# Reshaping a nanobody against a bacterial toxin domain

The surface covered by this nanobody had two parts: a helical stretch rich in nonpolar side chains, and a neighboring strand whose backbone was open to hydrogen bonding. It belonged to a Bacterial toxin 35 domain-containing protein from Caldisalinibacter kiritimatiensis.

Target sequence: MKAKHNWNKFKKDPKWSDVAPILIKVLKDGAETWEKNNQYIRTLTYKGETVVVRFIKDAEGLVKYISTAWCK

Starting nanobody: QVQLVESGGGLVQAGGSLRLSCAASGSISEILYMGWYRQAPGKERELVAAIFINGDIDYADSVKGRFTISRDNAKNTVYLQMNSLKPEDTAVYYCNFLILYRRGPSGIFGLYWGKGTPVTVSS

The predicted pose of the binder on its target:
């Protein structure tokens, strides 16, 4: 990813283990917007930064695959 | 390609205990998060307890002090020990895993749900 998704705004040298709690919080509390087909985003302001998670839903409407996540 | 199977649900009297288990099988890579959720009829699915790969644990306020989440990483299994059960705990309990499949600038994540295990707490 070219922008590195800006996770270092939250912690120096972040690992996916540092990102996971943020992803879960965005999936729980974020505002959802449809993009196309079965693809959606959820957006949440977290610690002063805008975090975006892009995902697809399964046939039952549950979040299935997270294709991209980033901090603006 | 990942199946989560819950077990341990059933009928129990108020004040009783149950232990739920959820095991993952299939194409298991790095599990970042294991959570327990529940859904009562006509209600939204709600978080009960979760454990992150770094060991951090979250509980819903309604279960703190009564429920304990734990895990066995070697078995890709999460547990929920439910003590002092109340009729309000009656629900279908679901497990939920966040799994990382690709390391790099743009990680790919699967979010998987089990089929659910019913818990009924009678007064």
């Amino acid at each position: 990813m070219k922008a590195k998704h800006n996770w270092n705004k939250f912690k120096k040298d972040p690992k996916w283990s540092d990102v996971a709690p943020i992803l879960i919080k965005v999936l729980k509390d974020g505002a959802e917007t449809w993009e196309k087909n079965n693809q959606y985003i959820r957006t949440l302001t977290y610690k002063g930064e805008t975090v975006v998670v892009r995902f697809i839903k399964d046939a039952e409407g549950l979040v299935k695959y997270i294709s991209t996540a980033w901090c603006k | 390609q990942v199946q989560l199977v819950e077990s341990g649900g059933g009928l129990v009297q108020a004040g009783g205990s149950l232990r739920l288990s959820c095991a993952a099988s299939g194409s298991i890579s790095e599990i970042l998060y294991m959570g327990w959720y529940r859904q009562a009829p006509g209600k939204e699915r709600e978080l009960v307890a979760a454990i992150f790969i770094n060991g951090d644990i979250d509980y819903a306020d309604s279960v703190k002090g009564r429920f304990t989440i734990s895990r066995d990483n070697a078995k890709n299994t999460v547990y929920l020990q439910m003590n002092s059960l109340k009729p309000e705990d009656t629900a279908v309990y679901y497990c939920n895993f966040l799994i990382l499949y690709r390391r790099g600038p743009s990680g790919i994540f699967g979010l998987y749900w089990g089929k659910g295990t019913p818990v009924t707490v009678s007064s």

All structures and binding effects here were computed and would need experimental confirmation. Numbering runs sequentially along each chain, not by an antibody scheme. Each variant was built on the template, the best design up to that point.

## Y33H + L98M + G107A + G110A

Binder Tyr33 rested on target Ile24, which Leu98 only grazed. Gly107 brushed target Trp16, and Gly110 the strand. Predicted affinity rose, and this variant became the template.

His33 and Met98 both met target Ile24, and Ala107 settled against Trp16. Closer packing and a less flexible CDR3 may both have helped.

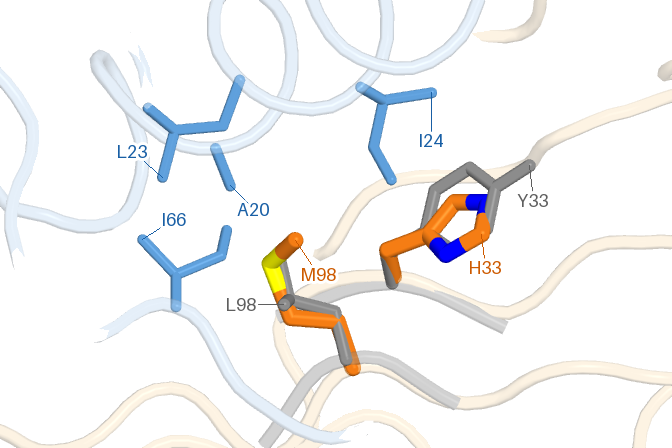
L98M and Y33H near target Ala20, Leu23, Ile24 and Ile66, with old side chains gray, new ones orange and target residues blue. Throughout, dashed lines are the polar contacts of just the one model drawn; the text goes by what most predictions agree on, which may be fewer bonds.

## F52Y + R102Y + F109W

Binder Phe52 covered target Ala20, Pro21 and Ile24. Arg102 skimmed target Trp16, while Phe109 lay against Met1, Trp16, Leu23 and Ile66. The complex was predicted to form far less readily.

Tyr52 lost target Ala20, Trp109 lost Met1, and Tyr102 gained nothing. The larger rings may have fitted these surroundings poorly.

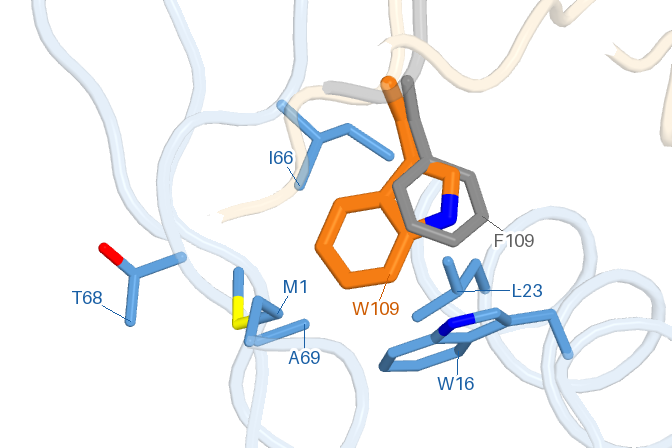
F109W among target Met1, Trp16, Leu23 and Ile66.

## F52Y + P105R + L111Y

Binder Phe52 sat on the helix, Leu111 touched target Val63 and Ile66, and Pro105 had no lasting contact. Of the two designs, the template was by far the better predicted binder.

Tyr52 again lost target Ala20, and Arg105 stayed free. Tyr111 reached target Leu27 and Lys64 but left Ile66, perhaps because its hydroxyl suited this nonpolar patch badly.

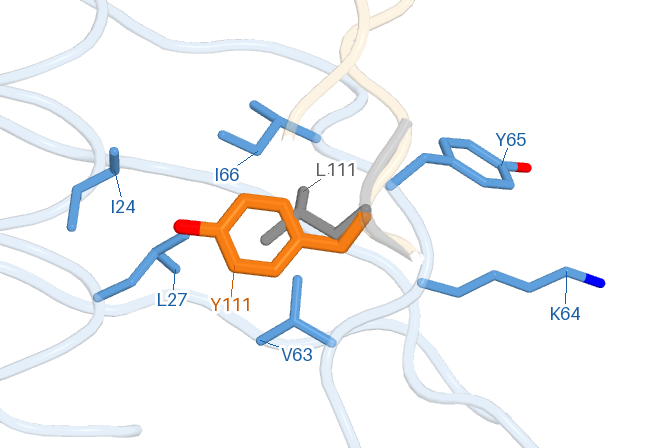
L111Y near target Leu27, Val63, Lys64 and Ile66.

## F52W + N54T + F109V

Binder Phe52 and Phe109 made broad nonpolar contacts, while Asn54 grazed target Ser17 and Pro21. Predicted affinity fell sharply.

No reliable binding pose emerged. Crowding at binder position 52 and a gap at 109 were possible causes.

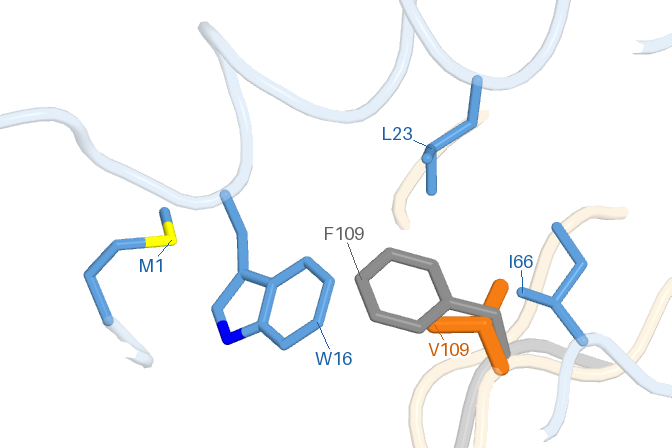
F109V with target Met1, Trp16, Leu23 and Ile66.

## L32I + L100F + L111F

Binder Leu32 touched target Ala20, Leu100 touched Trp16, and Leu111 touched Val63 and Ile66. With these mutations, the modelled complex formed much less readily.

All those contacts survived, and Phe111 added target Leu27 and Lys64, so the contacts did not explain the loss.

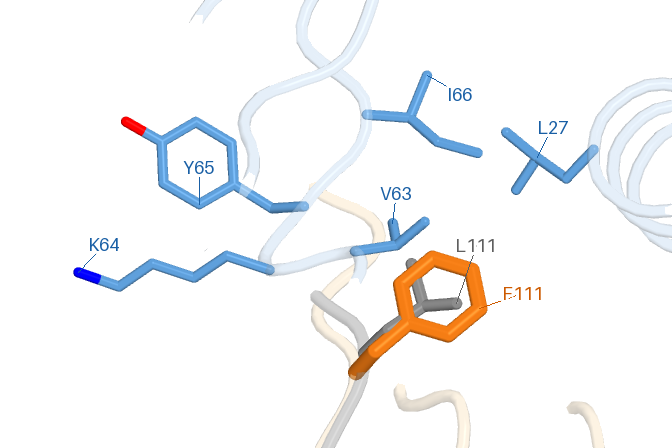
L111F beside target Leu27, Val63, Lys64 and Ile66.

## L32P + N54D + F109M + A110R

Binder Leu32 and Asn54 bordered the helix, Phe109 bridged target Trp16 and Ile66, and Ala110 brushed Lys64 and Tyr65. The template remained the better predicted binder by a wide margin.

Pro32 kept its contact and Asp54 stayed peripheral. Met109 held its backbone hydrogen bond to target Ile66 but lost the packing there. Arg110 met target Tyr65 while approaching Lys64, where like charges probably repelled.

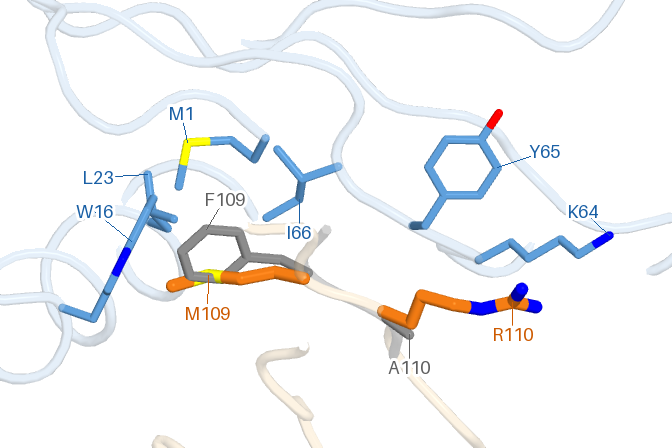
F109M and A110R near target Trp16, Lys64, Tyr65 and Ile66.

## H33G + A107D + L111F

Binder His33 leaned on target Ile24, Ala107 on Trp16, and Leu111 on Val63 and Ile66. Predicted affinity stayed about level, so the template was kept.

Gly33 lost contact, but Phe111 extended to target Ile24, Leu27 and Lys64. Asp107 hydrogen-bonded to target Trp16, and binder Asp58 formed a salt bridge with target Lys25. Gains and losses apparently cancelled.

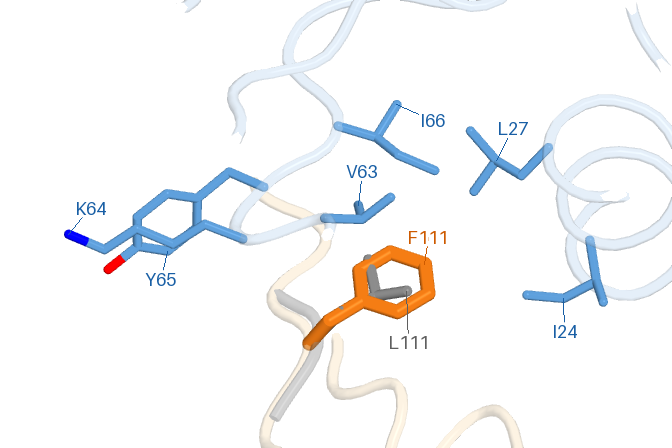
L111F with target Ile24, Leu27, Val63 and Ile66.

## F52A + N54F + L111G

Binder Phe52 covered the helix, Asn54 skirted it, and Leu111 lay against target Val63 and Ile66. The complex was expected to form far less readily.

The variant could not be placed with confidence. Stripping two large nonpolar side chains plausibly weakened both halves of the interface.

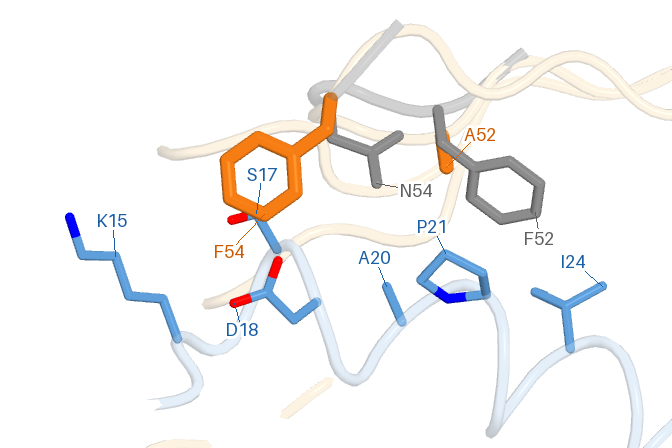
N54F and F52A, laid onto the template's pose, near target Ser17, Ala20, Pro21 and Ile24.

## H33A + F52Y + I53G

Binder His33 and Phe52 shared target Ile24, and Ile53 rested on Ser17. Of the two designs, the variant was the better predicted binder and became the template.

Ala33 lost contact and Gly53 nearly did, but Tyr52 now retained target Ala20, Pro21 and Ile24. Binder Leu32 shifted from target Ala20 to Ser17, whose backbone gained a hydrogen bond with binder Asn54. Smaller neighbors may have let CDR2 settle and accommodate the tyrosine, a reminder that a mutation's value can depend on its context.

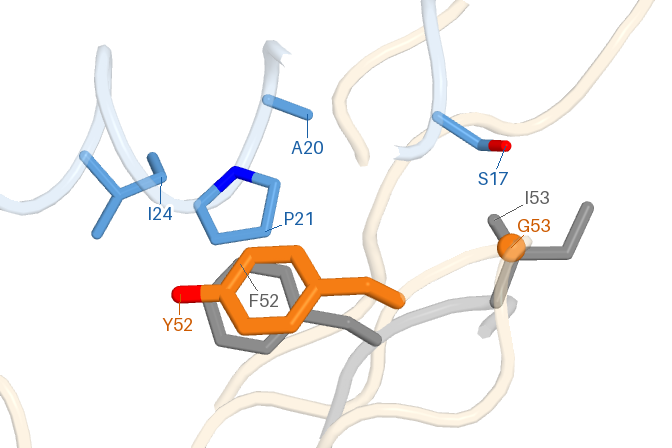
F52Y and I53G beside target Ser17, Ala20, Pro21 and Ile24.

## L32V + Y52R + M98L

Binder Leu32 touched target Trp16 and Ser17, while Tyr52 and Met98 both met Ile24. Computed affinity dropped steeply.

No dependable pose was found. A charged arginine was probably a poor match for the nonpolar helix face, although the other mutations may have contributed.

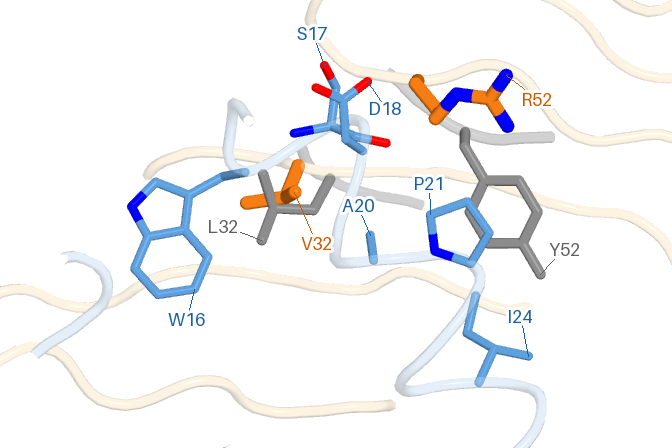
Y52R and L32V near target Trp16, Ser17, Ala20, Pro21 and Ile24.

## M98L + G104R + L111F

Binder Met98 touched target Ile24, Leu111 lay along Val63, Lys64 and Ile66, and Gly104 had no steady partner. The complex was predicted to form more readily, making this variant the template.

Leu98 loosened its contact and Arg104 made none. Phe111 added target Ile24 and Leu27 while keeping its backbone hydrogen bond to Lys64. This bridge from strand to helix likely helped, though the same mutation had not improved earlier combinations.

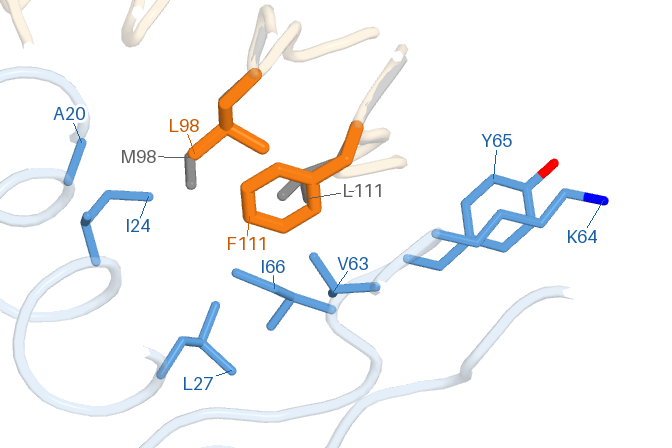
L111F and M98L among target Ile24, Leu27, Val63 and Ile66.

## D56N + R102K + F109W

Binder Asp56 grazed target Pro21, and Arg102 grazed Trp16, against which Phe109 was packed. The template was the better predicted binder.

Asn56 and Lys102 lost those light touches, while Trp109 added target Met1, Val19, Ala20, Leu23 and Ile66 to its packing. The contacts gave no clear explanation: touching more of the target did not guarantee improvement.

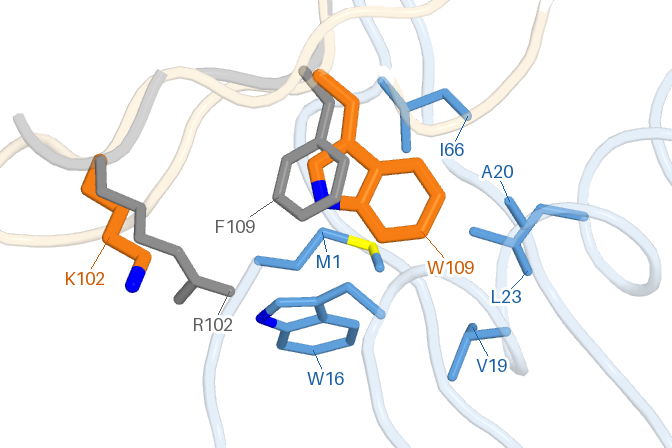
F109W and R102K near target Met1, Trp16, Leu23 and Ile66.

## Y52F + A110E + F111L

Binder Tyr52 covered the helix, Ala110 rested on target Tyr65, and Phe111 spanned strand and helix. Predicted affinity fell.

Phe52 and Glu110 kept the same partners, but Leu111 no longer reached target Ile24 or Leu27, and binder Ile108 left target Tyr65. This lost packing was a plausible cause.

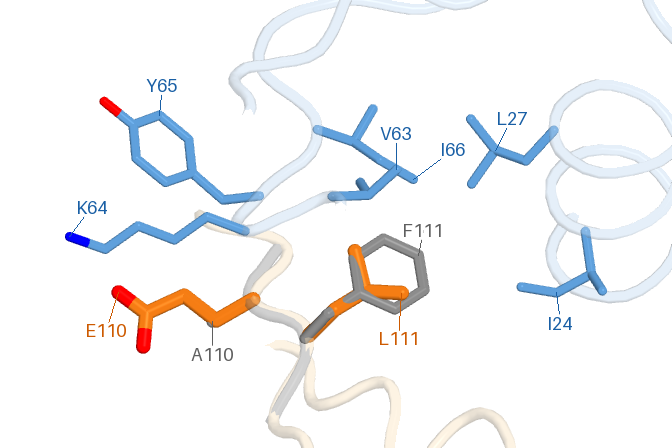
F111L and A110E beside target Ile24, Leu27, Lys64 and Tyr65.

## Y52R + N54R + F109Y

Binder Tyr52 lay on the helix, Asn54 hydrogen-bonded to target Ser17 and Asp18, and Phe109 pressed against Trp16. The modelled complex formed far less readily.

Its pose was uncertain. Two long, charged side chains may have disrupted both the packing and the hydrogen bonds of CDR2.

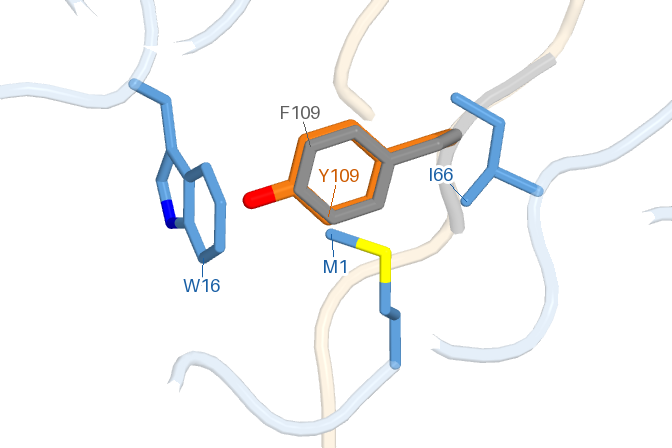
F109Y, laid onto the template's pose, near target Met1, Trp16 and Ile66.

## S29D + Y101H + F109E

Binder Ser29 and Tyr101 had no stable target contacts, whereas Phe109 touched target Trp16. Between template and variant, the prediction favored the template.

Asp29 and His101 stayed unengaged. Glu109 lay against target Ile66 and kept the backbone hydrogen bond, but lost Trp16. A carboxylate was probably a poor substitute for a ring in this nonpolar spot.

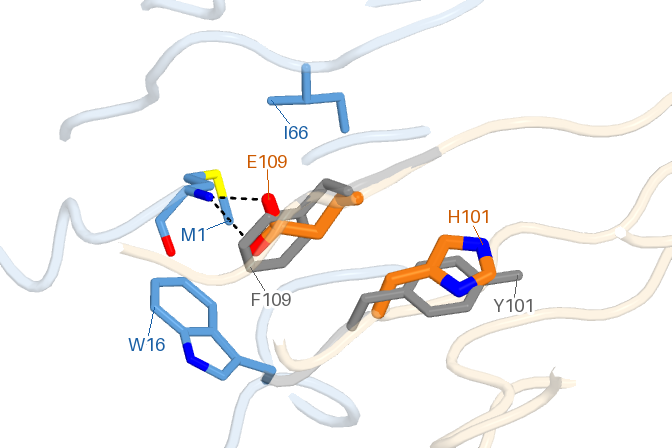
F109E and Y101H with target Met1, Trp16 and Ile66.

## Y52F + S106A + F111M

Binder Tyr52 and Phe111 shared target Ile24, while Ser106 had no steady partner. Predicted affinity held roughly level, and the template stayed.

Phe52 preserved its helix contacts, suggesting that the hydroxyl was dispensable. Met111 kept only target Val63 and Lys64, and Ala106 brushed Met1. Binder Leu98 newly met target Ile66, perhaps compensating.

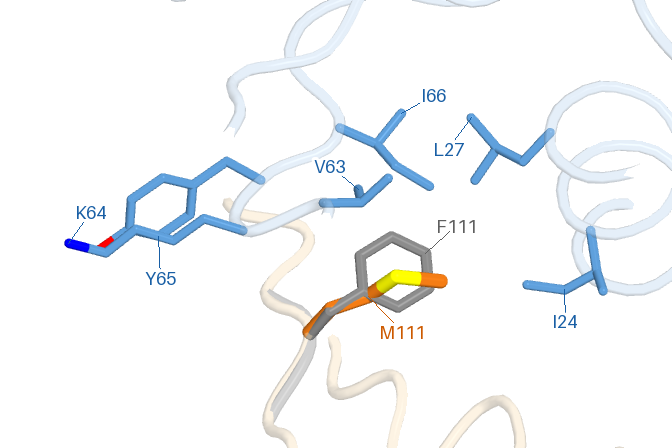
F111M near target Ile24, Leu27, Val63, Lys64 and Ile66.

## What this target wants from a binder

The best design was the M98L + G104R + L111F variant, predicted to bind far better than the start through a confidently modelled interface. Position 98 had returned to leucine, leaving Y33A + F52Y + I53G + G104R + G107A + G110A + L111F.

Final nanobody: QVQLVESGGGLVQAGGSLRLSCAASGSISEILAMGWYRQAPGKERELVAAIYGNGDIDYADSVKGRFTISRDNAKNTVYLQMNSLKPEDTAVYYCNFLILYRRRPSAIFAFYWGKGTPVTVSS

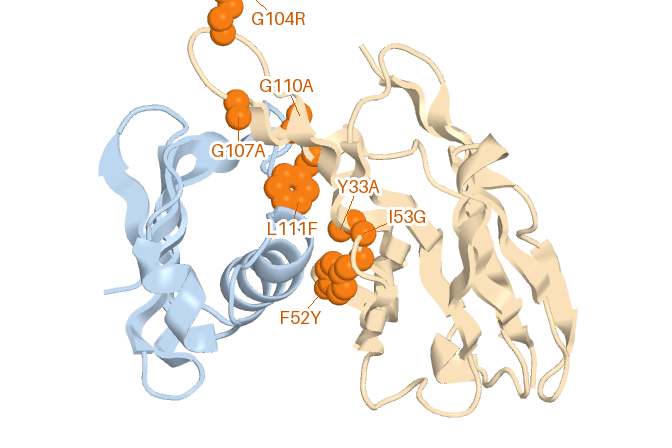
The final complex, with the target pale blue, the binder pale orange and side chains that differ from the start as orange spheres.

Because mutations always came in groups, preferences at single positions remain inferences. The predictions favored a CDR3 paired with the target strand through backbone hydrogen bonds, from binder 109 to target Ile66 and from binder 111 to target Lys64. Phenylalanine suited both positions: Phe109 joined Leu32 and Leu100 around target Trp16, and Phe111 reached across to target Ile24 and Leu27. Methionine at 111 was tolerated in one combination. Binder Ile108 and Ala110 covered target Tyr65, and framework Trp113 covered target Leu62.

On the helix, the predictions favored tyrosine or phenylalanine at binder 52, the tyrosine alongside small residues at 33 and 53, with Asn54 hydrogen-bonding to target Ser17 and Asp18. They disfavored every variant that replaced binder Leu32, Asn54 or Phe109, or that carried arginine, alanine or tryptophan at 52, a charge at 110, or glycine or tyrosine at 111.